The target, a phage Cro-like repressor from Lactobacillus hokkaidonensis: MNVEITKKSINIRYIKQLREKNHLSQTQVSKLIGLTSPDKYNRRENGDFNFQATELQALSQLFNVKMENFFF

The starting binder, a 120-residue nanobody: ELQLVESGGGLVQAGGSLTVSCAASGRTFSIVYMGWSRQAPGKERELVAGIFSDGSISYADTVKGRFTISRDNAKNTLYLQMNSLKPEDTAMYYCAAVLLGRGGEALFYWGQGTQVTVSG

In silico complex, binder last:
């Protein structure tokens, strides 16, 4: 099965770039998107766990970026 | 419902100073962040400064060293002291707060904005 052709994935690098451009730590962004610890944010930014829809909505409001821009 | 009301905007000459305020009222429990964003004519809204519940602070590069954010927890009031103002700082300044909903989700609240205009 060719997953890359049929599946959209979260553009984690773009999210990281937005965070760094705005001089926000992973701890700070974890609070802004409703995560209980920076370890949970780190795992999302490392690709170990997926960002949830509500977390992406919070990032969208934070960075003034449309939700669809978080996906390849 | 959480309400945010900005005040203190106005016209100031380049090089001058101005302090804007944001009073929070209503449902102020579980606030994890308060901060300032700004939107200049023809530009997108950008983050300016913020204070987090752990006391940490962030600033945009364009305002570092000139702007100071602070919060009076007893009054639920956020301040932005702006020094060495430049015409490029002209914008509508919006107060934002983030609180956690019952499901743990982040909820953003925005004020109506206060205009800051820097001439010269």
């Amino acid at each position: 099965m060719n997953v890359e052709i049929t599946k959209k994935s979260i553009n984690i690098r773009y999210i990281k770039q937005l965070r760094e451009k705005n001089h926000l730590s992973q701890t700070q962004v974890s609070k802004l998107i409703g995560l209980t610890s920076p370890d949970k944010y780190n795992r999302r930014e490392n690709g170990d766990f997926n960002f949830q829809a509500t977390e992406l909505q919070a990032l969208s409001q934070l960075f003034n970026v449309k939700m669809e821009n978080f996906f390849f | 419902e959480l309400q945010l009301v900005e005040s203190g905007g106005g016209l100031v000459q380049a090089g001058g100073s101005l302090t804007v305020s944001c009073a929070a009222s209503g449902r102020t429990f579980s606030i994890v962040y308060m901060g300032w964003s700004r939107q200049a004519p023809g530009k997108e809204r950008e983050l300016v400064a913020g204070i987090f519940s752990d006391g940490s602070i962030s600033y945009a590069d364009t305002v570092k060293g000139r702007f100071t954010i602070s919060r009076d927890n007893a009054k639920n009031t956020l301040y932005l002291q702006m020094n060495s103002l430049k015409p490029e700082d002209t914008a509508m300044y919006y107060c934002a707060a983030v609180l956690l909903g019952r499901g743990g989700e982040a909820l953003f609240y925005w004020g109506q904005g206060t205009q800051v205009t820097v001439s010269g």

The site is mostly helical. The target's Leu24, Leu32, Ile33, Ala58, Leu62 and Phe63 supply nonpolar surface, while Asn22, His23, Gln28, Lys31, Gln61 and Asn64 supply polar groups. Numbering runs sequentially along each chain and follows no antibody scheme.

At the start, the binder's Tyr33 (CDR1), Phe52 (CDR2) and Val98 (CDR3) converge on target Leu32. Further along CDR3, Ala106 meets target Ile33, and Phe108 lies against target Ala58, Gln61 and Leu62. The framework joins in through Arg45, Leu47 and Asp61. All structures and binding outcomes here come from computation, and none has been measured.

Round 1 makes two replacements, F52T and F108E. In the starting design, our initial reference, Phe52 rests on target Gln28, Lys31 and Leu32, and Phe108 on target Ala58, Gln61 and Leu62. The predicted result is a large loss of binding. The variant cannot be placed on the target with confidence, so there are no new contacts to read. Losing two rings and putting a charge beside nonpolar surface could both hurt, but their effects cannot be separated.

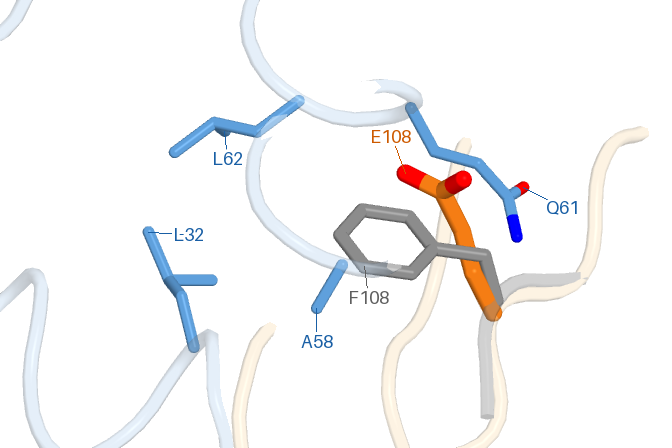
F108E laid onto the earlier pose, with the old side chain gray, the new one orange, and target Leu32, Ala58, Gln61 and Leu62 blue. Dashes in these pictures mark polar contacts in a single prediction; the text goes by what most predictions agree on, which may be fewer bonds.

Round 2 pairs V98Y with F108G, both in CDR3. Val98 touches target Leu32, and Phe108 covers the patch around target Leu62. The variant is classed as strongly reducing predicted affinity, and no reliable binding mode emerges. Glycine removes the ring's packing surface, and tyrosine may be too bulky for the valine's space, though either could be responsible.

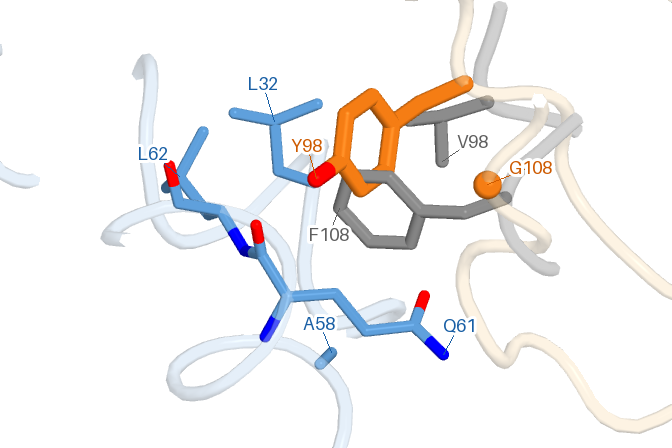
V98Y and F108G beside target Leu32, Ala58, Gln61 and Leu62.

Round 3 tries V32E and F108N. The binder's Val32, in CDR1, only grazes target Lys31, whereas Phe108 sits against target Ala58, Gln61 and Leu62. Given this pair, the model expects greatly diminished binding and finds no convincing arrangement. Glutamate might attract the lysine, but any such benefit seems outweighed, perhaps because a small polar amide substitutes poorly for a phenyl ring.

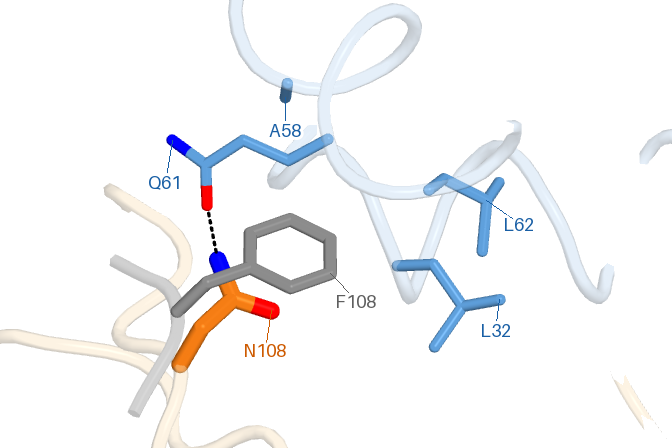
F108N with target Leu32, Ala58, Gln61 and Leu62.

Round 4 combines D54G with F108G. Asp54, in CDR2, makes light contact with target Lys31, and Phe108 has the same helical patch beneath it. The bottom line is much poorer predicted binding, with no dependable complex to inspect. Two glycines remove contacts and may loosen the loops. Every variant so far has lost Phe108, which makes it a suspect without isolating it.

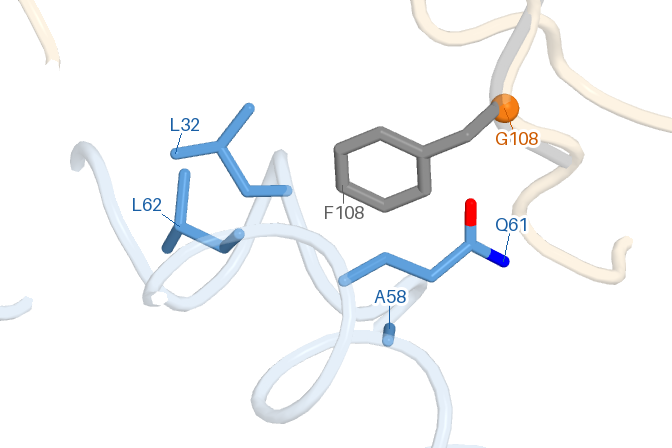
F108G laid onto the earlier pose, near target Leu32, Ala58, Gln61 and Leu62.

Round 5 makes the single replacement A106S, where the CDR3 alanine leans on target Ile33. With it, the binder is predicted to rank above the reference. Ser106 keeps the Ile33 contact and adds hydrogen bonds to the backbone of target Leu32 and Gly34. The likely benefit is a hydroxyl that satisfies nearby backbone groups while adding little bulk. A106S is carried forward into the new reference.

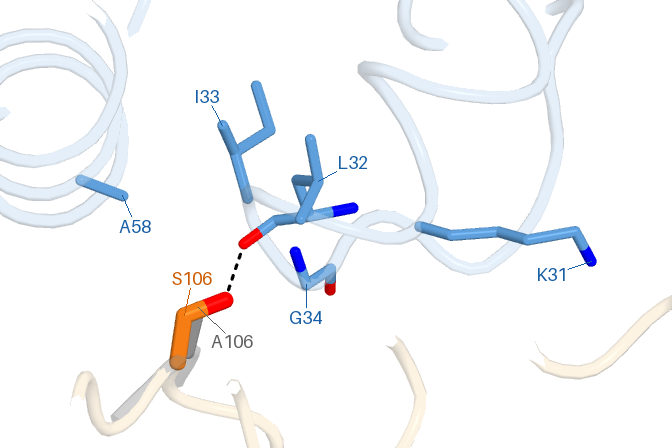
A106S among target Lys31, Leu32, Ile33, Gly34 and Ala58.

Round 6 tests F52L. In the updated reference, Phe52 lies against target Leu24, Gln28 and Leu32. Computed binding shows a large loss, and the variant's position on the target is uncertain. Leucine is still hydrophobic, so this spot probably depends on the ring's size and flat shape as well as its greasiness.

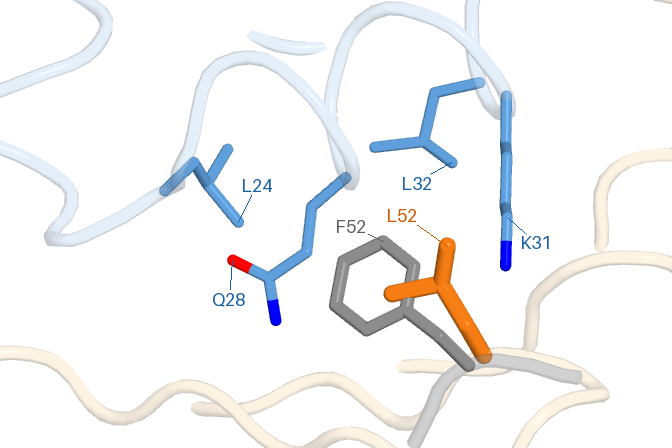
F52L beside target Leu24, Gln28, Lys31 and Leu32.

Round 7 joins F52L to F108I, putting aliphatic side chains in place of the rings that meet target Leu32 and Leu62, respectively. The prediction classes the pair as sharply lowering affinity, and gives no trustworthy complex. Since F52L does comparable damage alone, we learn little about isoleucine at 108.

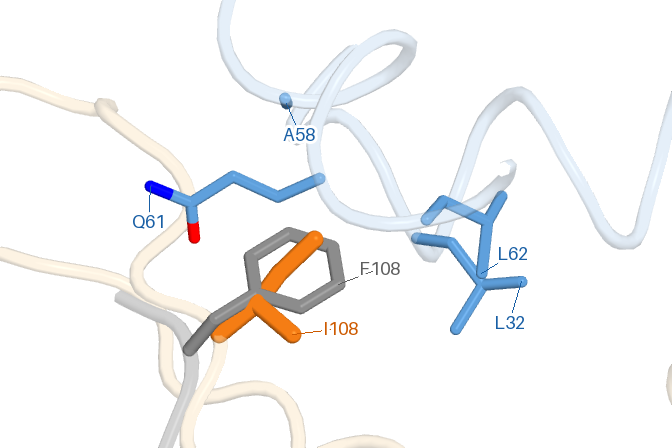
F108I near target Leu32, Ala58, Gln61 and Leu62.

Round 8 introduces F52S at the CDR2 ring that spans target Leu24, Gln28 and Leu32. The model expects much weaker binding and cannot settle on a placement. Serine presumably leaves the two leucines uncovered, which fits the idea that this position needs a broad nonpolar face.

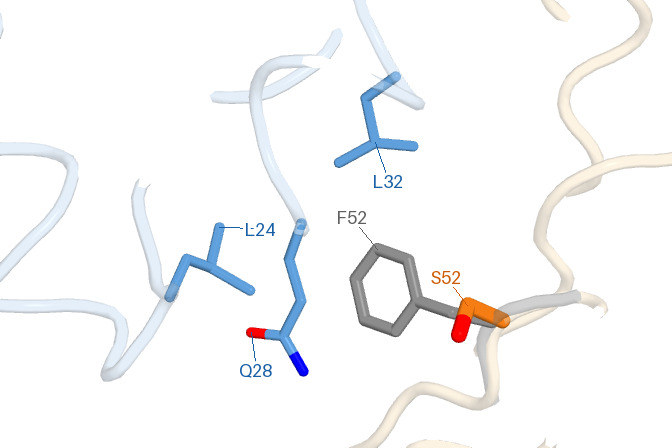
F52S laid onto the earlier pose, with target Leu24, Gln28 and Leu32.

Round 9 is F108Y, adding a hydroxyl to the ring on target Ala58, Gln61 and Leu62. The upshot is poorer predicted binding. Tyr108 nevertheless keeps those contacts and hydrogen-bonds to the backbone of target Leu32, while binder Asp54 goes from touching target Lys31 to forming a salt bridge with it. The contacts do not explain the loss. One possibility is that stripping water from the hydroxyl costs more than its new bond repays.

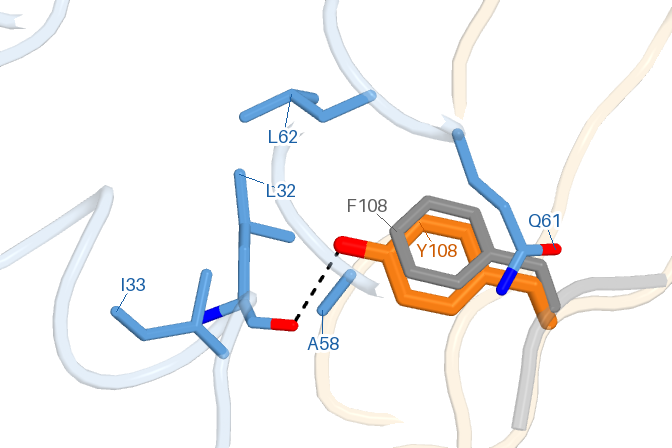
F108Y with target Leu32, Ile33, Ala58, Gln61 and Leu62.

Round 10 brings S53D to CDR2, where Ser53 just brushes target Lys31. The variant is predicted to outrank the reference. Asp53 forms a salt bridge with Lys31, and its neighbor Asp54 converts a simple contact into another. A pair of carboxylates around the positive lysine is the probable source of the gain. The reference now carries S53D and A106S.

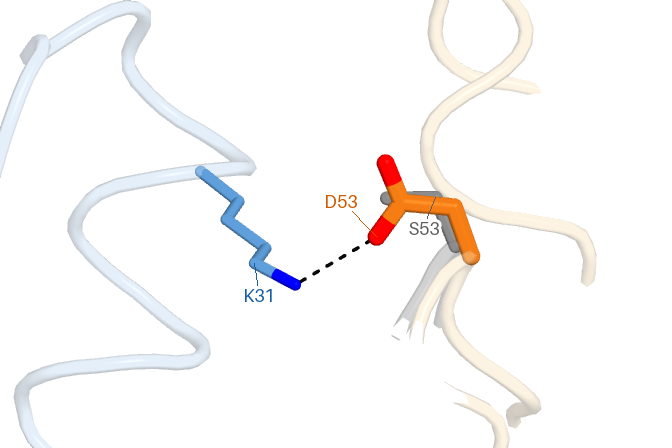
S53D and target Lys31.

Round 11 tries F108S by itself, at the ring covering target Ala58, Gln61 and Leu62. The result is a large loss in modelled binding. Ser108 holds no consistent contact with the target, and framework Leu47 also loses its contacts with target Leu62 and Phe63. This isolates the importance of Phe108 and suggests that it helps seat the nearby framework as well as covering its own patch.

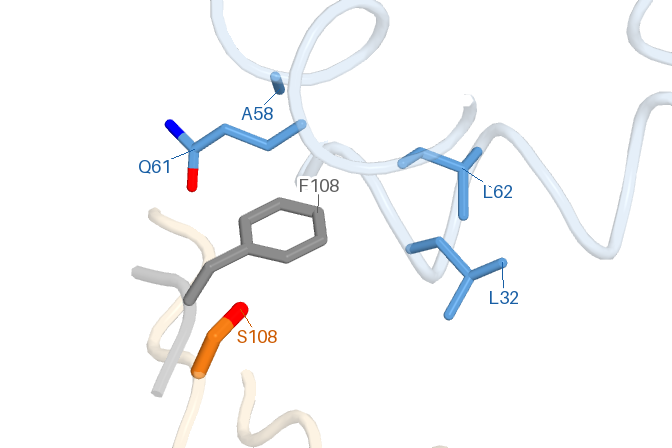
F108S beside target Leu32, Ala58, Gln61 and Leu62.

Round 12 makes Y59H in CDR2, where Tyr59 skims target Asn22 and His23. The replacement is classed as about neutral for predicted affinity. His59 only grazes His23, and binder Arg45 picks up a hydrogen bond to the backbone of target Gln61 without evident benefit. Position 59 seems too peripheral for this swap to matter, and the reference stays unchanged.

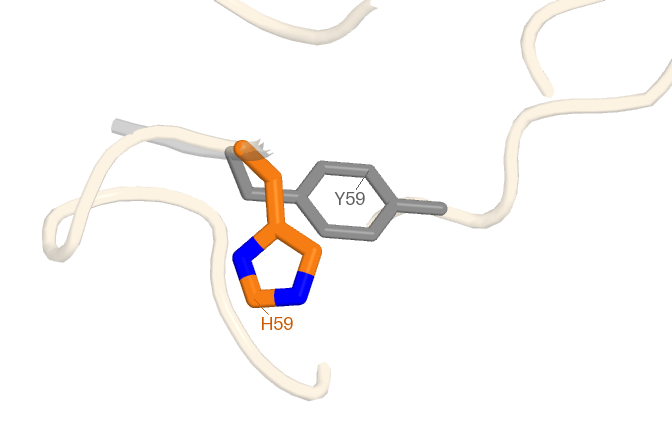
Y59H, with no target residue close enough to be drawn.

Round 13 turns to Y33L, at the CDR1 tyrosine resting on target Leu32. Given this replacement, expected binding falls steeply. Leu33 still touches Leu32, while elsewhere binder Leu47 loses target Phe63 and binder Ser58 gains a hydrogen bond to the backbone of target His23. These modest changes hardly account for so large a drop, although they hint that the ring helps set how the binder sits.

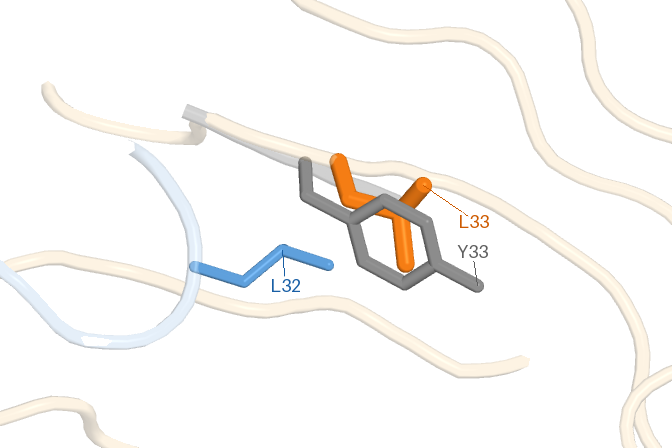
Binder Y33L next to target Leu32.

Round 14 tests V32H, at the CDR1 valine lightly touching target Lys31. The verdict is poorer computed binding. His32 has no steady partner on the target. Such a faint lost contact is a thin explanation, so the valine may also help shape the loop that presents binder Tyr33.

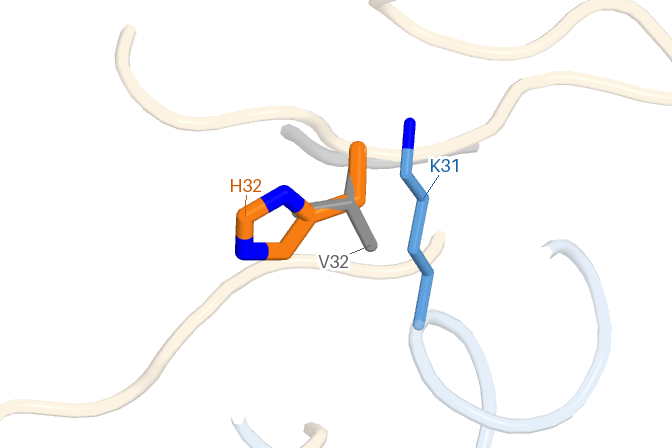
Binder V32H near target Lys31.

Round 15 combines Y33I and S106K. Tyr33 lies on target Leu32, while Ser106 touches target Ile33 and bonds to the backbone on either side of it. The variant is predicted to rank far below the reference, with no well-defined binding mode. Isoleucine lacks the ring, and lysine is probably too long to reproduce serine's close hydrogen bonds, but the blame cannot be divided between them.

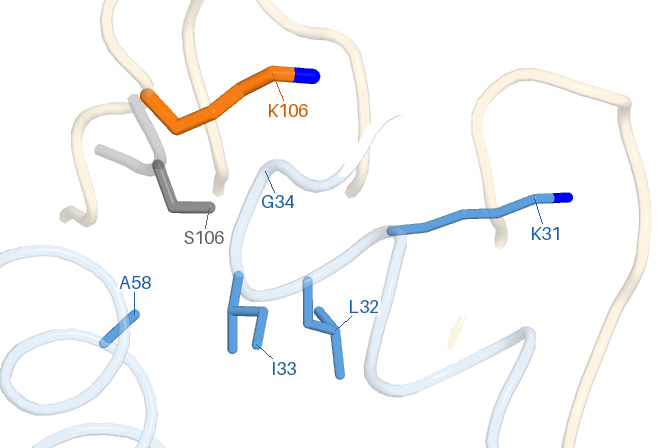
S106K among target Lys31, Leu32, Ile33, Gly34 and Ala58.

Round 16 pairs F52L with L100I. Phe52 covers target Leu24, Gln28 and Leu32, and Leu100, in CDR3, only brushes target Lys31 and Gly34. Predicted binding suffers a large loss. Ile100 keeps the same faint contacts, while Leu52 touches Gln28 and Lys31 but neither target leucine. Given round 6, that missing nonpolar packing is the likelier cause, though L100I is untested alone.

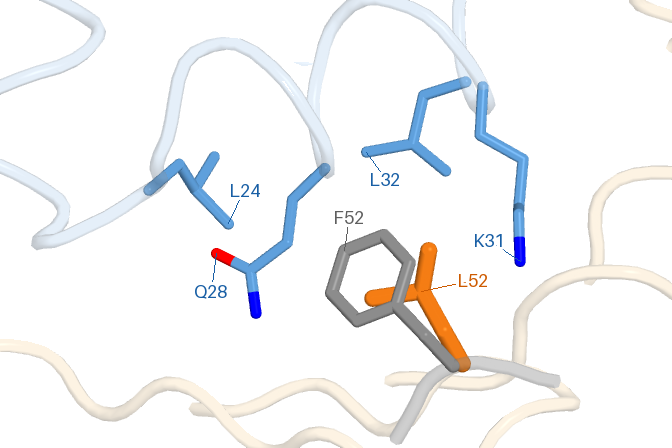
F52L with target Leu24, Gln28, Lys31 and Leu32.

Round 17 makes D53E, lengthening an acid that forms a salt bridge with target Lys31. The model classes it as lowering affinity. Glu53 makes only marginal contact with the lysine, and a new hydrogen bond from binder Arg45 to the backbone of target Gln61 does not compensate. The charge is the same, so the extra methylene probably puts the carboxylate out of position.

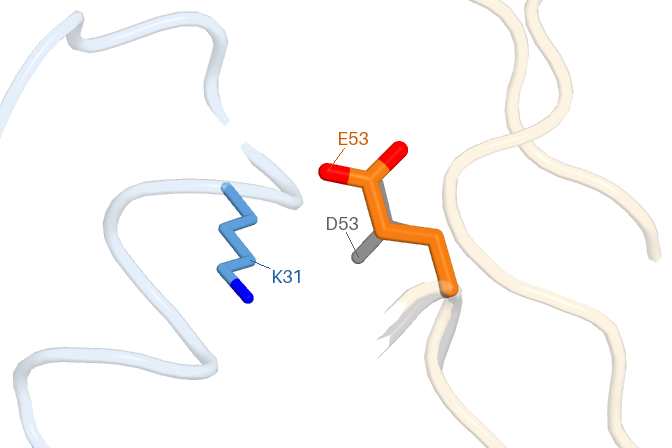
D53E and target Lys31.

Round 18 tries I57T and Y59N in CDR2. Ile57 grazes target Gln28, and Tyr59 grazes target Asn22 and His23. The model expects essentially unaltered binding. Thr57 makes a backbone hydrogen bond to Gln28, and Asn59 remains at the fringe. Binder Arg45 gains hydrogen bonds to target Asn64, and binder Ser58 settles against target Leu24. Exposed polar contacts may merely replace bonds to water, and neither replacement is kept.

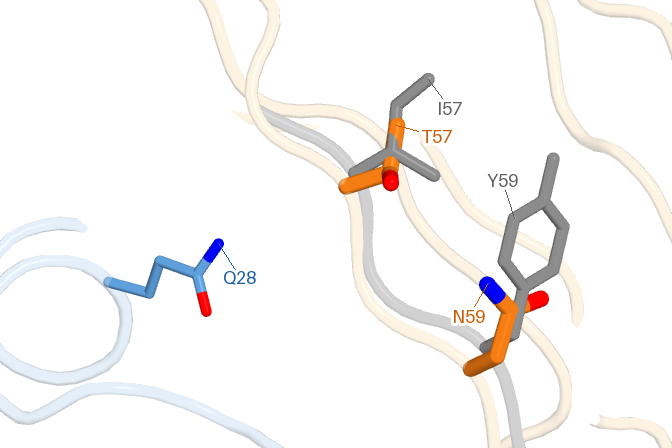
I57T and Y59N with target Gln28.

Round 19 pairs I57T with S58N. Ile57 is in light contact with target Gln28, and Ser58 with target Asn22, His23 and Leu24. The bottom line is improved predicted binding. Thr57 still only skims Gln28, but Asn58 hydrogen-bonds to the backbone of Asn22 and rests against Leu24. Asparagine's longer reach is a plausible explanation, although S58N is never tested alone and the gain belongs to the pair. Both are carried forward.

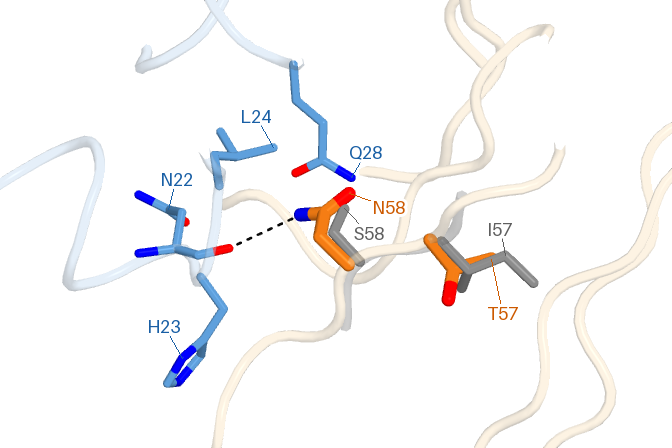
I57T and S58N beside target Asn22, His23, Leu24 and Gln28.

The best design overall carries S53D, I57T, S58N and A106S. It has a confidently modelled interface and is predicted to bind far better than the starting nanobody.

Its sequence: ELQLVESGGGLVQAGGSLTVSCAASGRTFSIVYMGWSRQAPGKERELVAGIFDDGSTNYADTVKGRFTISRDNAKNTLYLQMNSLKPEDTAMYYCAAVLLGRGGESLFYWGQGTQVTVSG

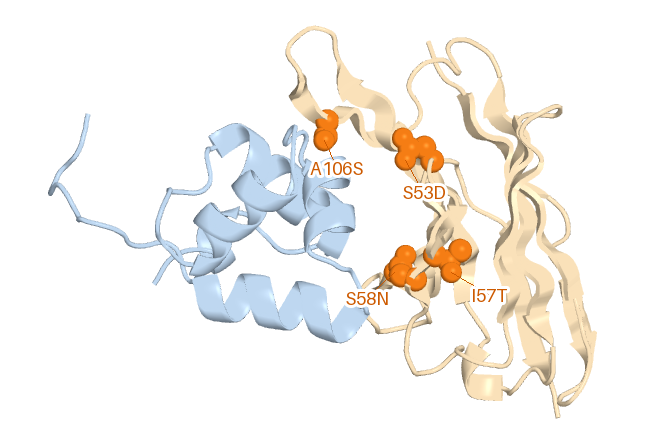
The whole final complex, with the target pale blue, the binder pale orange and the side chains changed by S53D, I57T, S58N and A106S as orange spheres.

For this target, the predictions favor an aromatic core on the binder: Tyr33 on target Leu32, Phe52 across target Leu24, Gln28 and Leu32, and Phe108 on target Ala58, Gln61 and Leu62. The binder's Val98 and Leu47 add nonpolar packing alongside them.

Around that core, they favor short polar side chains with well-placed partners. Ser106 reaches the backbone of target Leu32 and Gly34, Asp53 joins Asp54 at target Lys31, and Asn58, introduced together with Thr57, reaches the backbone of target Asn22. Binder position 59 appears tolerant of the changes tried.

The predictions argue against shrinking the core rings, even to leucine at 33 or 52, and against tyrosine at 108, histidine at 32 or glutamate at 53. An extra hydrogen bond does not guarantee better computed binding, and the favored designs add their polar contacts while leaving all three aromatic side chains as they are.